Client: The target is a DUF306 domain-containing protein from Rheinheimera.

Target sequence: MITSIRRATLLGATFSFAACQPPGLLSGQYIEVNPAGDDKALSLNFEQGSLSGFTGCNRAMGSFNIDKGELVVSQLAGTMMACSEQAMAREQAFTQFLQNKPLLSIEDKVLVLRKDDTEYRFVAQH

Starting minibinder: SRYERNLDRFEEFLEDVIENNRLPESLADFYQEKMREIEERLKRDLPPEQRRRIREKKRELKRLYREYLRLKRRQQQ

Backbone model:
Amino acid sequence: MITSIRRATLLGATFSFAACQPPGLLSGQYIEVNPAGDDKALSLNFEQGSLSGFTGCNRAMGSFNIDKGELVVSQLAGTMMACSEQAMAREQAFTQFLQNKPLLSIEDKVLVLRKDDTEYRFVAQH
Amino acid sequence: SRYERNLDRFEEFLEDVIENNRLPESLADFYQEKMREIEERLKRDLPPEQRRRIREKKRELKRLYREYLRLKRRQQQ
């Protein structure tokens, strides 16, 4: 009743991989659904606790975890290119949004991030 | 400066990656972009002390990236 249950780690790993859902939903690349006007699609890439992506003007990297359904993101390190005022403002809004622990959910293969009245939607890339 | 604080965040990220053995695949391309960005920044007319600090940071980032590569190679066998 003791030691063999610790070895069920193998079962848990295979169970998670084989039984529930593809690893891509908890990792992999996600592209913004229907970006407005001429805006370039935002993107997020999840890799074993690391987050990277395109934030509107620049690319960024940081750490993440999921705590009680909230996406918790570290301070992001980004490239520092200059873009149009619109793209820079959009980047500032998105990065501030990510820093505010948005609720994360998957709805029919769409990653949804939500905080207050703001929502971003991303579709998984295969 | 804001740019130097941005480099500090990247250093912290690299330290975290190494310390926690995460080793993300996308780091290689991002690192190359940051190195090119730093080289372009150093071409600007910068205050001498800021130039010195950025050069020092570039050396530290290279050291951390080599450590990441070493750890990643070991993981892949």
């Amino acid at each position: 009743m003791i030691t063999s249950i610790r070895r069920a780690t193998l079962l848990g790993a295979t169970f998670s991989f084989a039984a529930c859902q593809p690893p891509g939903l908890l990792s992999g690349q996600y592209i913004e659904v229907n970006p407005a006007g001429d805006d370039k699609a935002l993107s997020l890439n999840f890799e074993q606790g690391s987050l990277s992506g395109f934030t509107g003007c620049n690319r960024a990297m940081g750490s993440f975890n999921i705590d009680k359904g909230e996406l918790v993101v570290s301070q992001l390190a980004g490239t520092m290119m200059a873009c149009s005022e619109q793209a820079m403002a959009r980047e500032q809004a998105f990065t501030q949004f990510l820093q505010n622990k948005p609720l994360l959910s998957i709805e029919d293969k769409v990653l949804v991030l939500r905080k207050d009245d703001t929502e971003y939607r991303f579709v998984a890339q295969h | 400066s804001r740019y130097e604080r941005n480099l500090d965040r990247f250093e912290e990220f690299l330290e975290d990656v190494i310390e926690n053995n995460r080793l993300p695949e996308s780091l290689a391309d991002f690192y190359q972009e940051k190195m090119r960005e730093i080289e372009e920044r150093l071409k600007r007319d910068l205050p001498p002390e800021q130039r010195r600090r950025i050069r020092e940071k570039k050396r530290e980032l290279k050291r951390l990236y080599r450590e990441y590569l070493r750890l990643k190679r070991r993981q892949q066998q």

Consultant: Every structure and binding outcome discussed here is computed, not measured.

Client: The first mutant changes binder Asn6 to Gln and Phe30 to Tyr. Asn6, in helix 1, hydrogen-bonds to the target's Gly78 backbone and touches Met80; Phe30, in helix 2, lies against target Arg59, Ala60, Met61 and Gly78. Is an improvement predicted?

Consultant: No, a large step backward. No reliable bound arrangement emerges, so contacts cannot explain it.

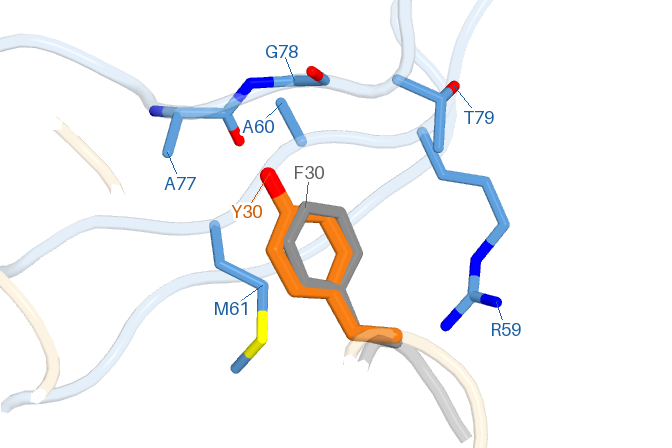
Phe30 to Tyr, overlaid on the earlier pose near target Arg59 and Met61, with the old side chain gray, the new orange and target residues blue. Throughout, dashed lines are the polar contacts of just the one model drawn; the text counts only contacts that most of the models share.

Client: In helix 2, Glu25's backbone hydrogen-bonds to target Glu47, and Glu33 forms a salt bridge with target Arg59. Should Glu25 to Lys with Glu33 to Leu make the binder stick better?

Consultant: No, predicted binding is much worse, without a dependable pose. Losing the salt bridge may contribute.

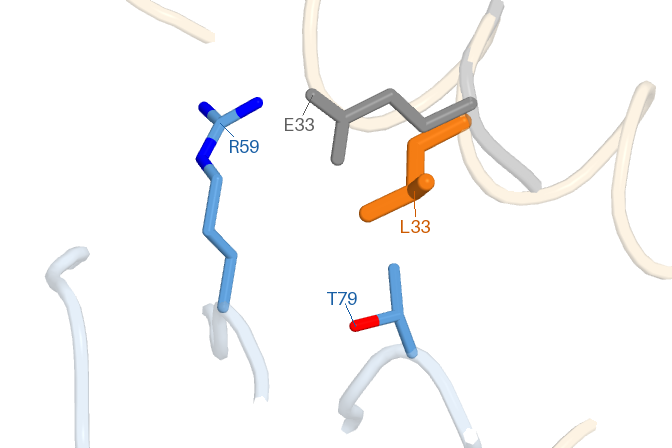
Glu33 to Leu, overlaid near target Arg59 and Thr79.

Client: Binder Leu27 rests on target Met61; Glu37 touches target Thr79 and Met80, hydrogen-bonding to the latter's backbone. Is Leu27 to Tyr with Glu37 to Leu predicted to be beneficial, detrimental or neutral?

Consultant: Strongly detrimental. Placement is uncertain, but tyrosine may crowd Met61, and leucine's side chain cannot hydrogen-bond.

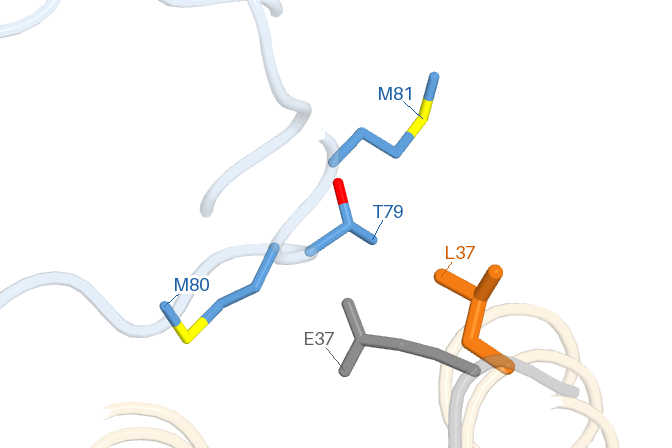
Glu37 to Leu, beside target Thr79, Met80 and Met81.

Client: Binder Asn6 and Asp16 hydrogen-bond to target Gly78 and Ser63, respectively. Does Asn6 to Tyr with Asp16 to Gln hurt binding?

Consultant: Yes, badly, in the prediction. Gln16 keeps its bond, while Tyr6 touches target Met80 but loses the Gly78 bond, a plausible cause.

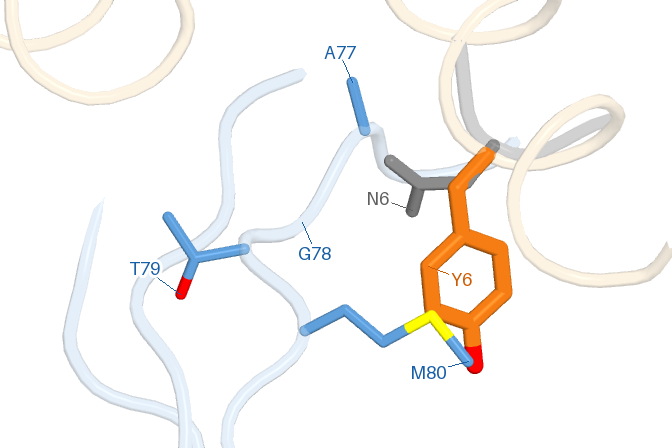
Asn6 to Tyr, beside target Gly78 and Met80.

Client: Binder Phe13 covers target strand residues Ser50, Met61 and Gly62, and Glu25 has its backbone bond to target Glu47. Is Phe13 to Tyr with Glu25 to Asp a predicted improvement?

Consultant: No, roughly equal, so the starting design remains the incumbent. Tyr13 keeps the packing and hydrogen-bonds to Ser50, and binder Leu23's backbone bonds to target Gln48. Asp25 retains its bond but puts negative charge near Glu47, perhaps cancelling those gains.

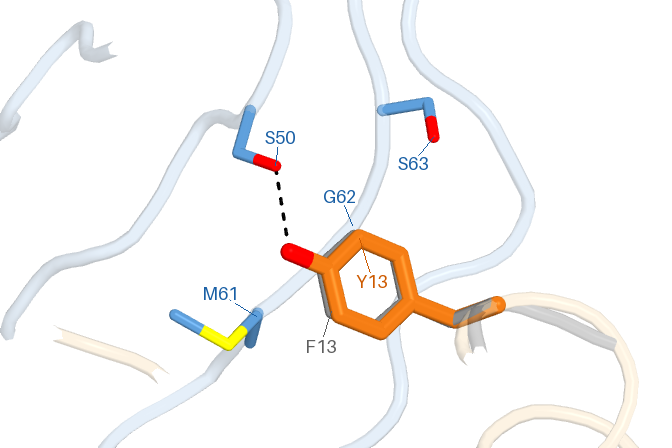
Phe13 to Tyr, overlaid near target Ser50, Met61 and Gly62.

Client: Binder Tyr3 leans on target Met80, and Phe30 on the patch around target Met61. Would Tyr3 to Leu with Phe30 to Thr tighten binding?

Consultant: No, computed binding is far worse, with no trustworthy pose. Threonine may be too small to replace the ring.

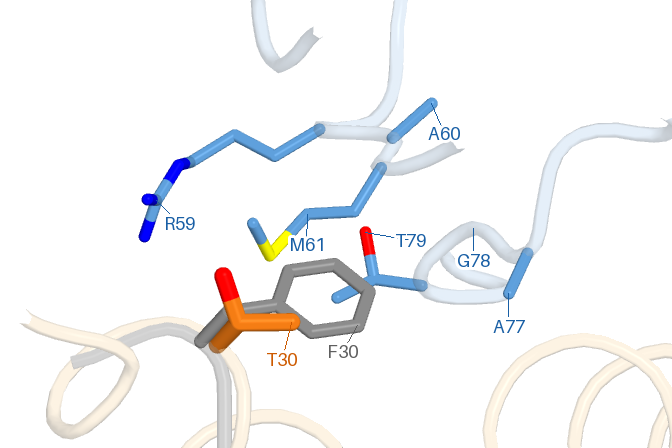
Phe30 to Thr, overlaid near target Ala60, Met61 and Gly78.

Client: Pro24, in the binder's loop, sits against target Glu47 and Ser50, while Asn6 bonds to target Gly78. Which label fits Asn6 to Glu with Pro24 to Gln: beneficial, detrimental or neutral?

Consultant: Detrimental, by a wide predicted margin. The binder has no convincing placement; removing proline might loosen its loop.

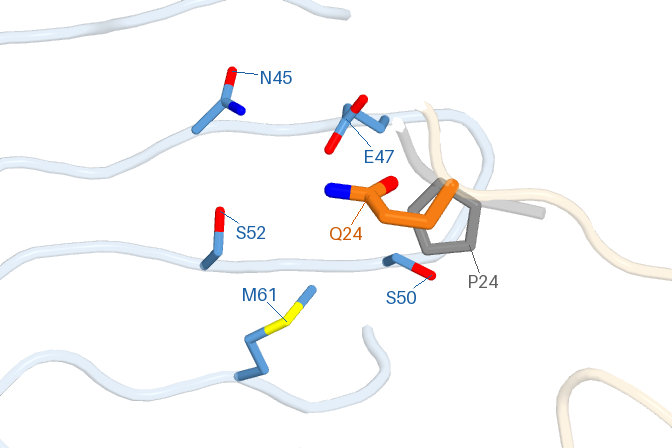
Pro24 to Gln, overlaid near target Glu47 and Ser50.

Client: Binder Leu27 meets target Met61, whereas Arg41 has no consistent target contact. Does Leu27 to Ala with Arg41 to Lys hurt?

Consultant: Yes, predicted binding falls sharply. Ala27 hardly reaches Met61, suggesting that leucine's hydrophobic bulk matters.

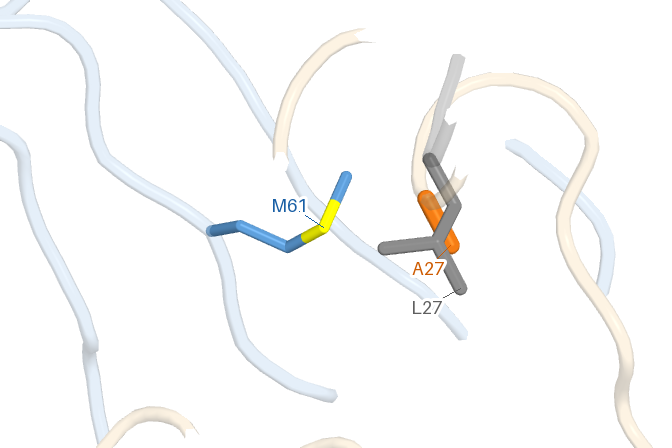
Leu27 to Ala, beside target Met61.

Client: Glu12, in helix 1, makes no lasting target contact, and the binder's loop residue Arg22 hydrogen-bonds to target Ser63. Is Glu12 to Ala with Arg22 to Gln expected to beat the incumbent?

Consultant: Yes, an improvement, and both mutations carry forward. Gln22 bonds to target Ser50 as well as Ser63 and nestles against Gly49. A shorter, neutral amide may suit these small residues, though Ala12 could contribute even without steady contact.

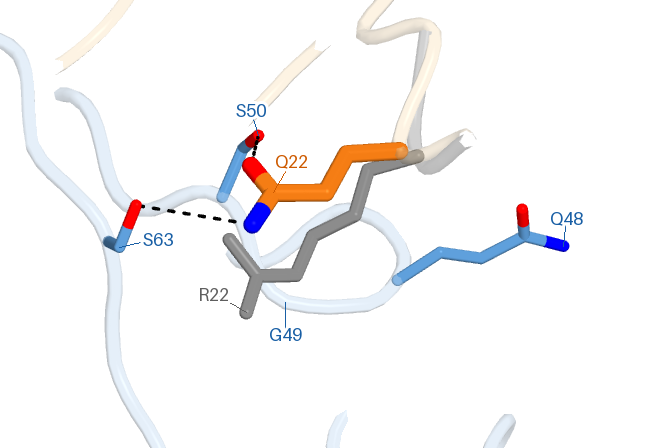
Arg22 to Gln, overlaid near target Gly49, Ser50 and Ser63.

Client: Binder Tyr3 touches target Met80, and Lys34 hydrogen-bonds to the target's Gly78 backbone. Does Tyr3 to Met with Lys34 to Met make the new incumbent stick better?

Consultant: Yes, predicted binding improves, and this mutant becomes the incumbent. Met3 still touches Met80, Met34 lies on target Thr79, and binder Phe30 gains target Ala77. Nonpolar packing along this target loop may outweigh losing Lys34's bond and Gln22's bond to Ser63, but neither methionine can be credited alone.

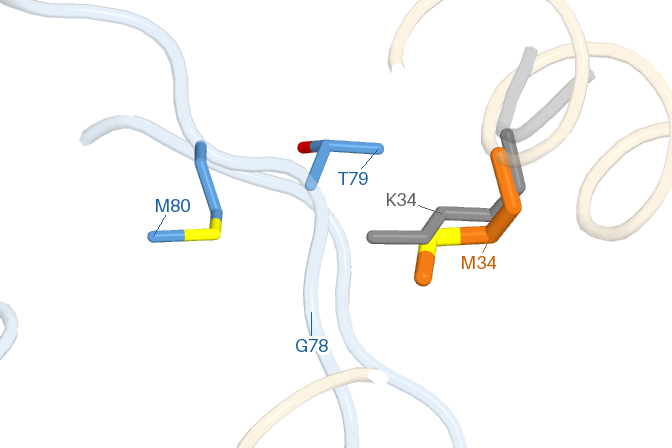
Lys34 to Met, beside target Gly78, Thr79 and Met80.

Client: Binder Phe13 now covers target Ser50 and Met61 through Ser63; Ser26 hydrogen-bonds to target Asn45 and Glu47. How would you label Phe13 to Asn with Ser26 to Met?

Consultant: Highly detrimental, as modelled. Asn13 hydrogen-bonds to target Ser74 and the Met61 and Gln75 backbones, while Met26 trades its bonds for packing around target Ser50. These apparently cannot replace the ring and hydroxyl together.

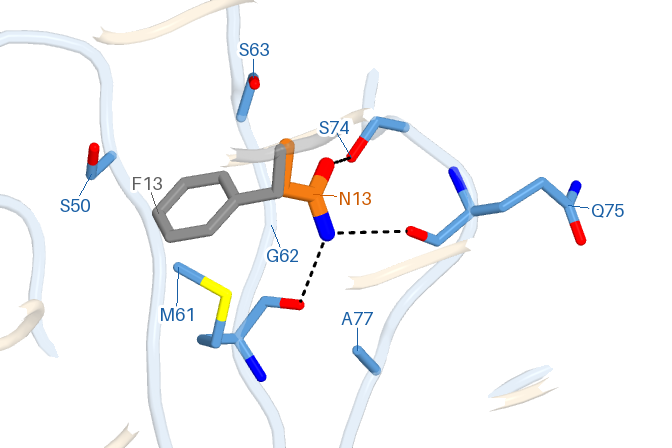
Phe13 to Asn, beside target Met61, Ser74 and Gln75.

Client: Binder Pro24 touches target Glu47, Ser50 and Met61; Phe30 touches target Ala60, Met61, Ala77 and Gly78. Does Pro24 to Leu with Phe30 to Asp harm binding?

Consultant: Yes, the predicted harm is large. Leu24 loses Met61, and Asp30 forms a salt bridge with target Arg59 but keeps only Met61 of the ring's partners. The charge pair probably cannot repay the lost packing.

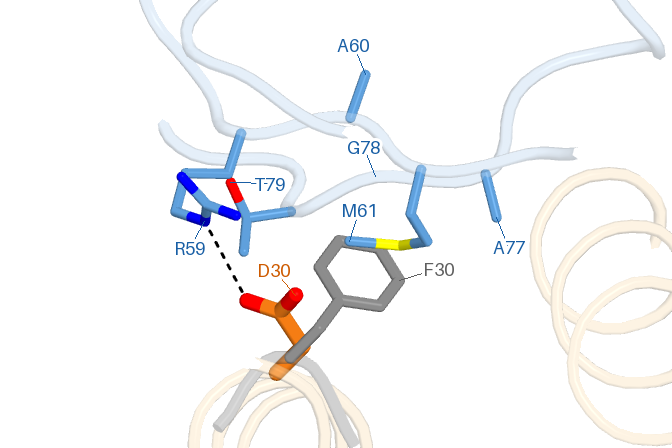
Phe30 to Asp, beside target Arg59 and Met61.

Client: Binder Arg2 touches target Met80, and Glu37 holds target Thr79 and Met80. Is Arg2 to Trp with Glu37 to Gln predicted to improve on the incumbent?

Consultant: No, they are about level, and neither mutation is kept. Trp2 and Gln37 preserve those contacts, including the Met80 backbone bond, so position 37 seems not to need a charge.

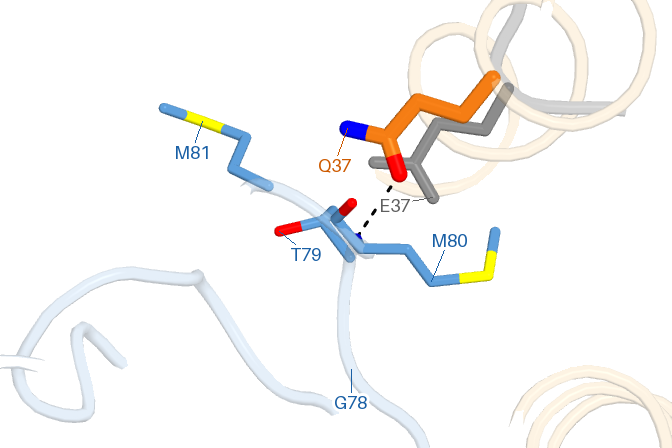
Glu37 to Gln, beside target Thr79 and Met80.

Client: Binder Asn6 bonds to target Gly78 and touches Ala77 and Met80; Leu27 meets target Met61. Would Asn6 to Glu with Leu27 to His strengthen binding?

Consultant: No, it is expected to weaken greatly. Glu6 keeps the bond, but both it and binder Phe10 lose Ala77. His27 still reaches Met61, though it may be too polar for that neighbour.

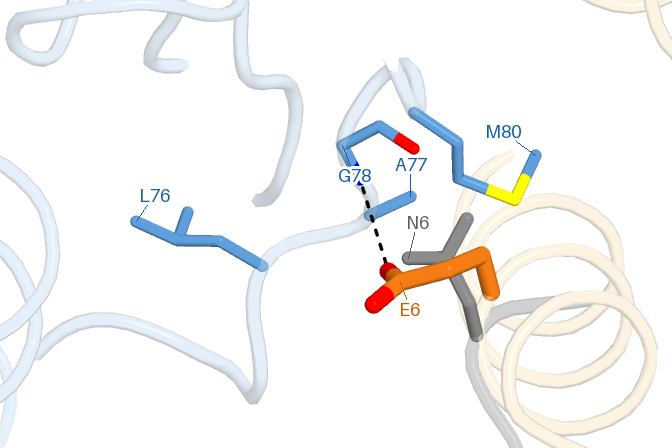
Asn6 to Glu, beside target Ala77, Gly78 and Met80.

Client: Binder Glu25 bonds to target Glu47, and Phe30 spans target Ala60, Met61, Ala77 and Gly78. Is Glu25 to Lys with Phe30 to Tyr beneficial, detrimental or neutral?

Consultant: Very detrimental, by prediction. Lys25 keeps its backbone bond. Tyr30 hydrogen-bonds to target Arg59 and the Ala60 backbone but leaves Ala77 and Gly78, while binder Pro24 and Ser26 lose contacts. Accommodating the hydroxyl may shift the binder, although the mutations' effects are not separated.

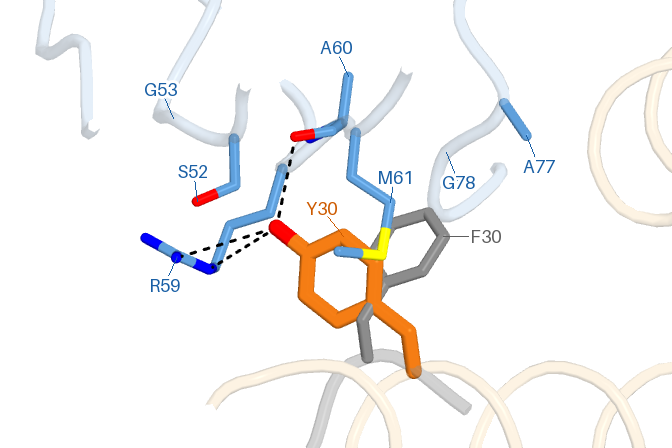
Phe30 to Tyr, beside target Arg59, Ala60 and Met61.

Client: Binder Asp16 bonds to target Ser63, and Leu27 rests on target Met61. Does Asp16 to Glu with Leu27 to Pro hurt?

Consultant: Yes, modelled binding suffers heavily. Both contacts survive, but binder Phe13, Gln22 and Pro24 lose some packing. Proline may distort helix 2.

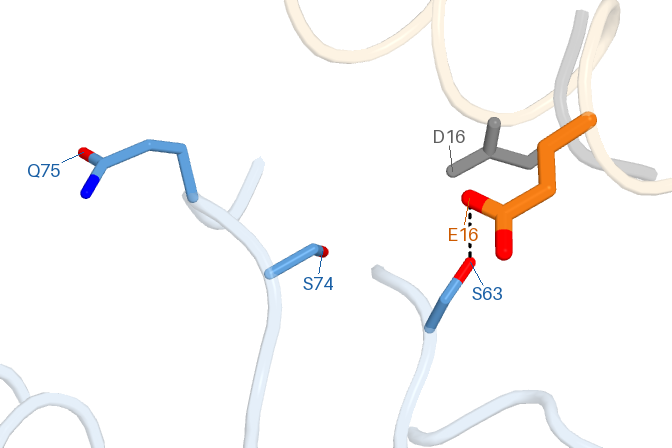
Asp16 to Glu, beside target Ser63, Ser74 and Gln75.

Client: Binder Phe30 bridges the target's Met61 strand and Ala77 loop, and Glu33 now touches target Thr79. Is Phe30 to Asp with Glu33 to Thr a predicted advance?

Consultant: No, a major setback. Thr33 keeps Thr79, while Asp30 pairs with target Arg59 and gives up Ala60, Ala77 and Gly78. Again, the missing ring is the likely cost.

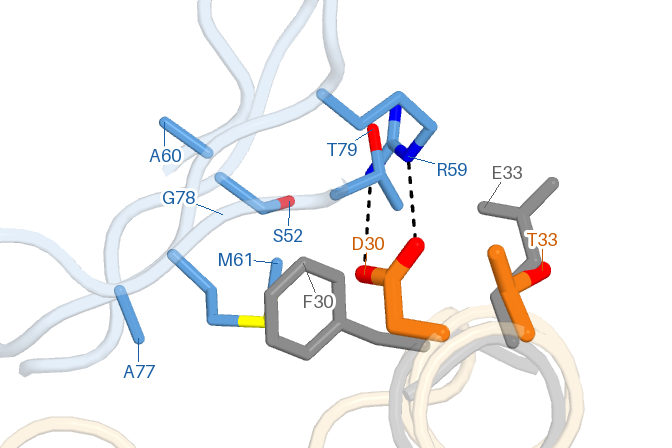
Phe30 to Asp and Glu33 to Thr, beside target Arg59, Met61 and Thr79.

Client: Which design is best overall?

Consultant: The one combining Tyr3 to Met, Glu12 to Ala, Arg22 to Gln and Lys34 to Met. It is predicted to bind far better than the start, with a confidently modelled interface.

Final sequence: SRMERNLDRFEAFLEDVIENNQLPESLADFYQEMMREIEERLKRDLPPEQRRRIREKKRELKRLYREYLRLKRRQQQ

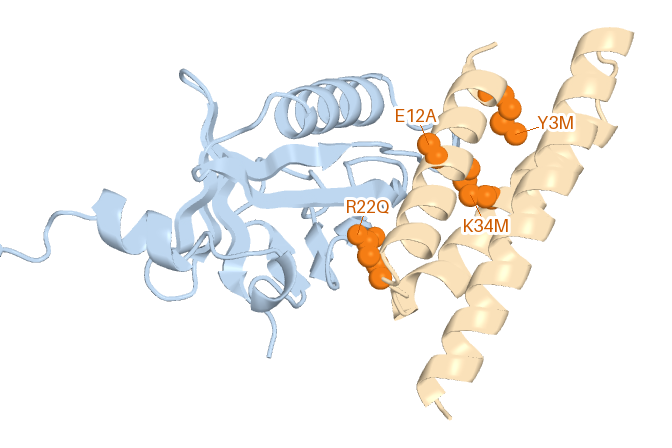
The final complex, with the target pale blue, the binder pale orange and the mutated side chains as orange spheres.

Client: What does this target want from a binder?

Consultant: The predictions favor hydrophobic cover around target Met61: an aromatic ring at binder position 13, proline at 24, leucine at 27 and phenylalanine at 30. Around that core they favor hydrogen bonds from binder Asn6 to target Gly78, Asp16 to Ser63, Gln22 to Ser50, Ser26 to Asn45 and Glu47, and Glu37 or Gln37 to the Met80 backbone. Binder Ala12 is favored together with Gln22, as are paired methionines at 3 and 34 against target Met80 and Thr79.

They disfavor mutants that shrink Leu27 or make it polar, replace Asn6, or trade the packing of Phe13 or Phe30 for polar contacts. Because the mutations come in pairs, these individual preferences remain inferences.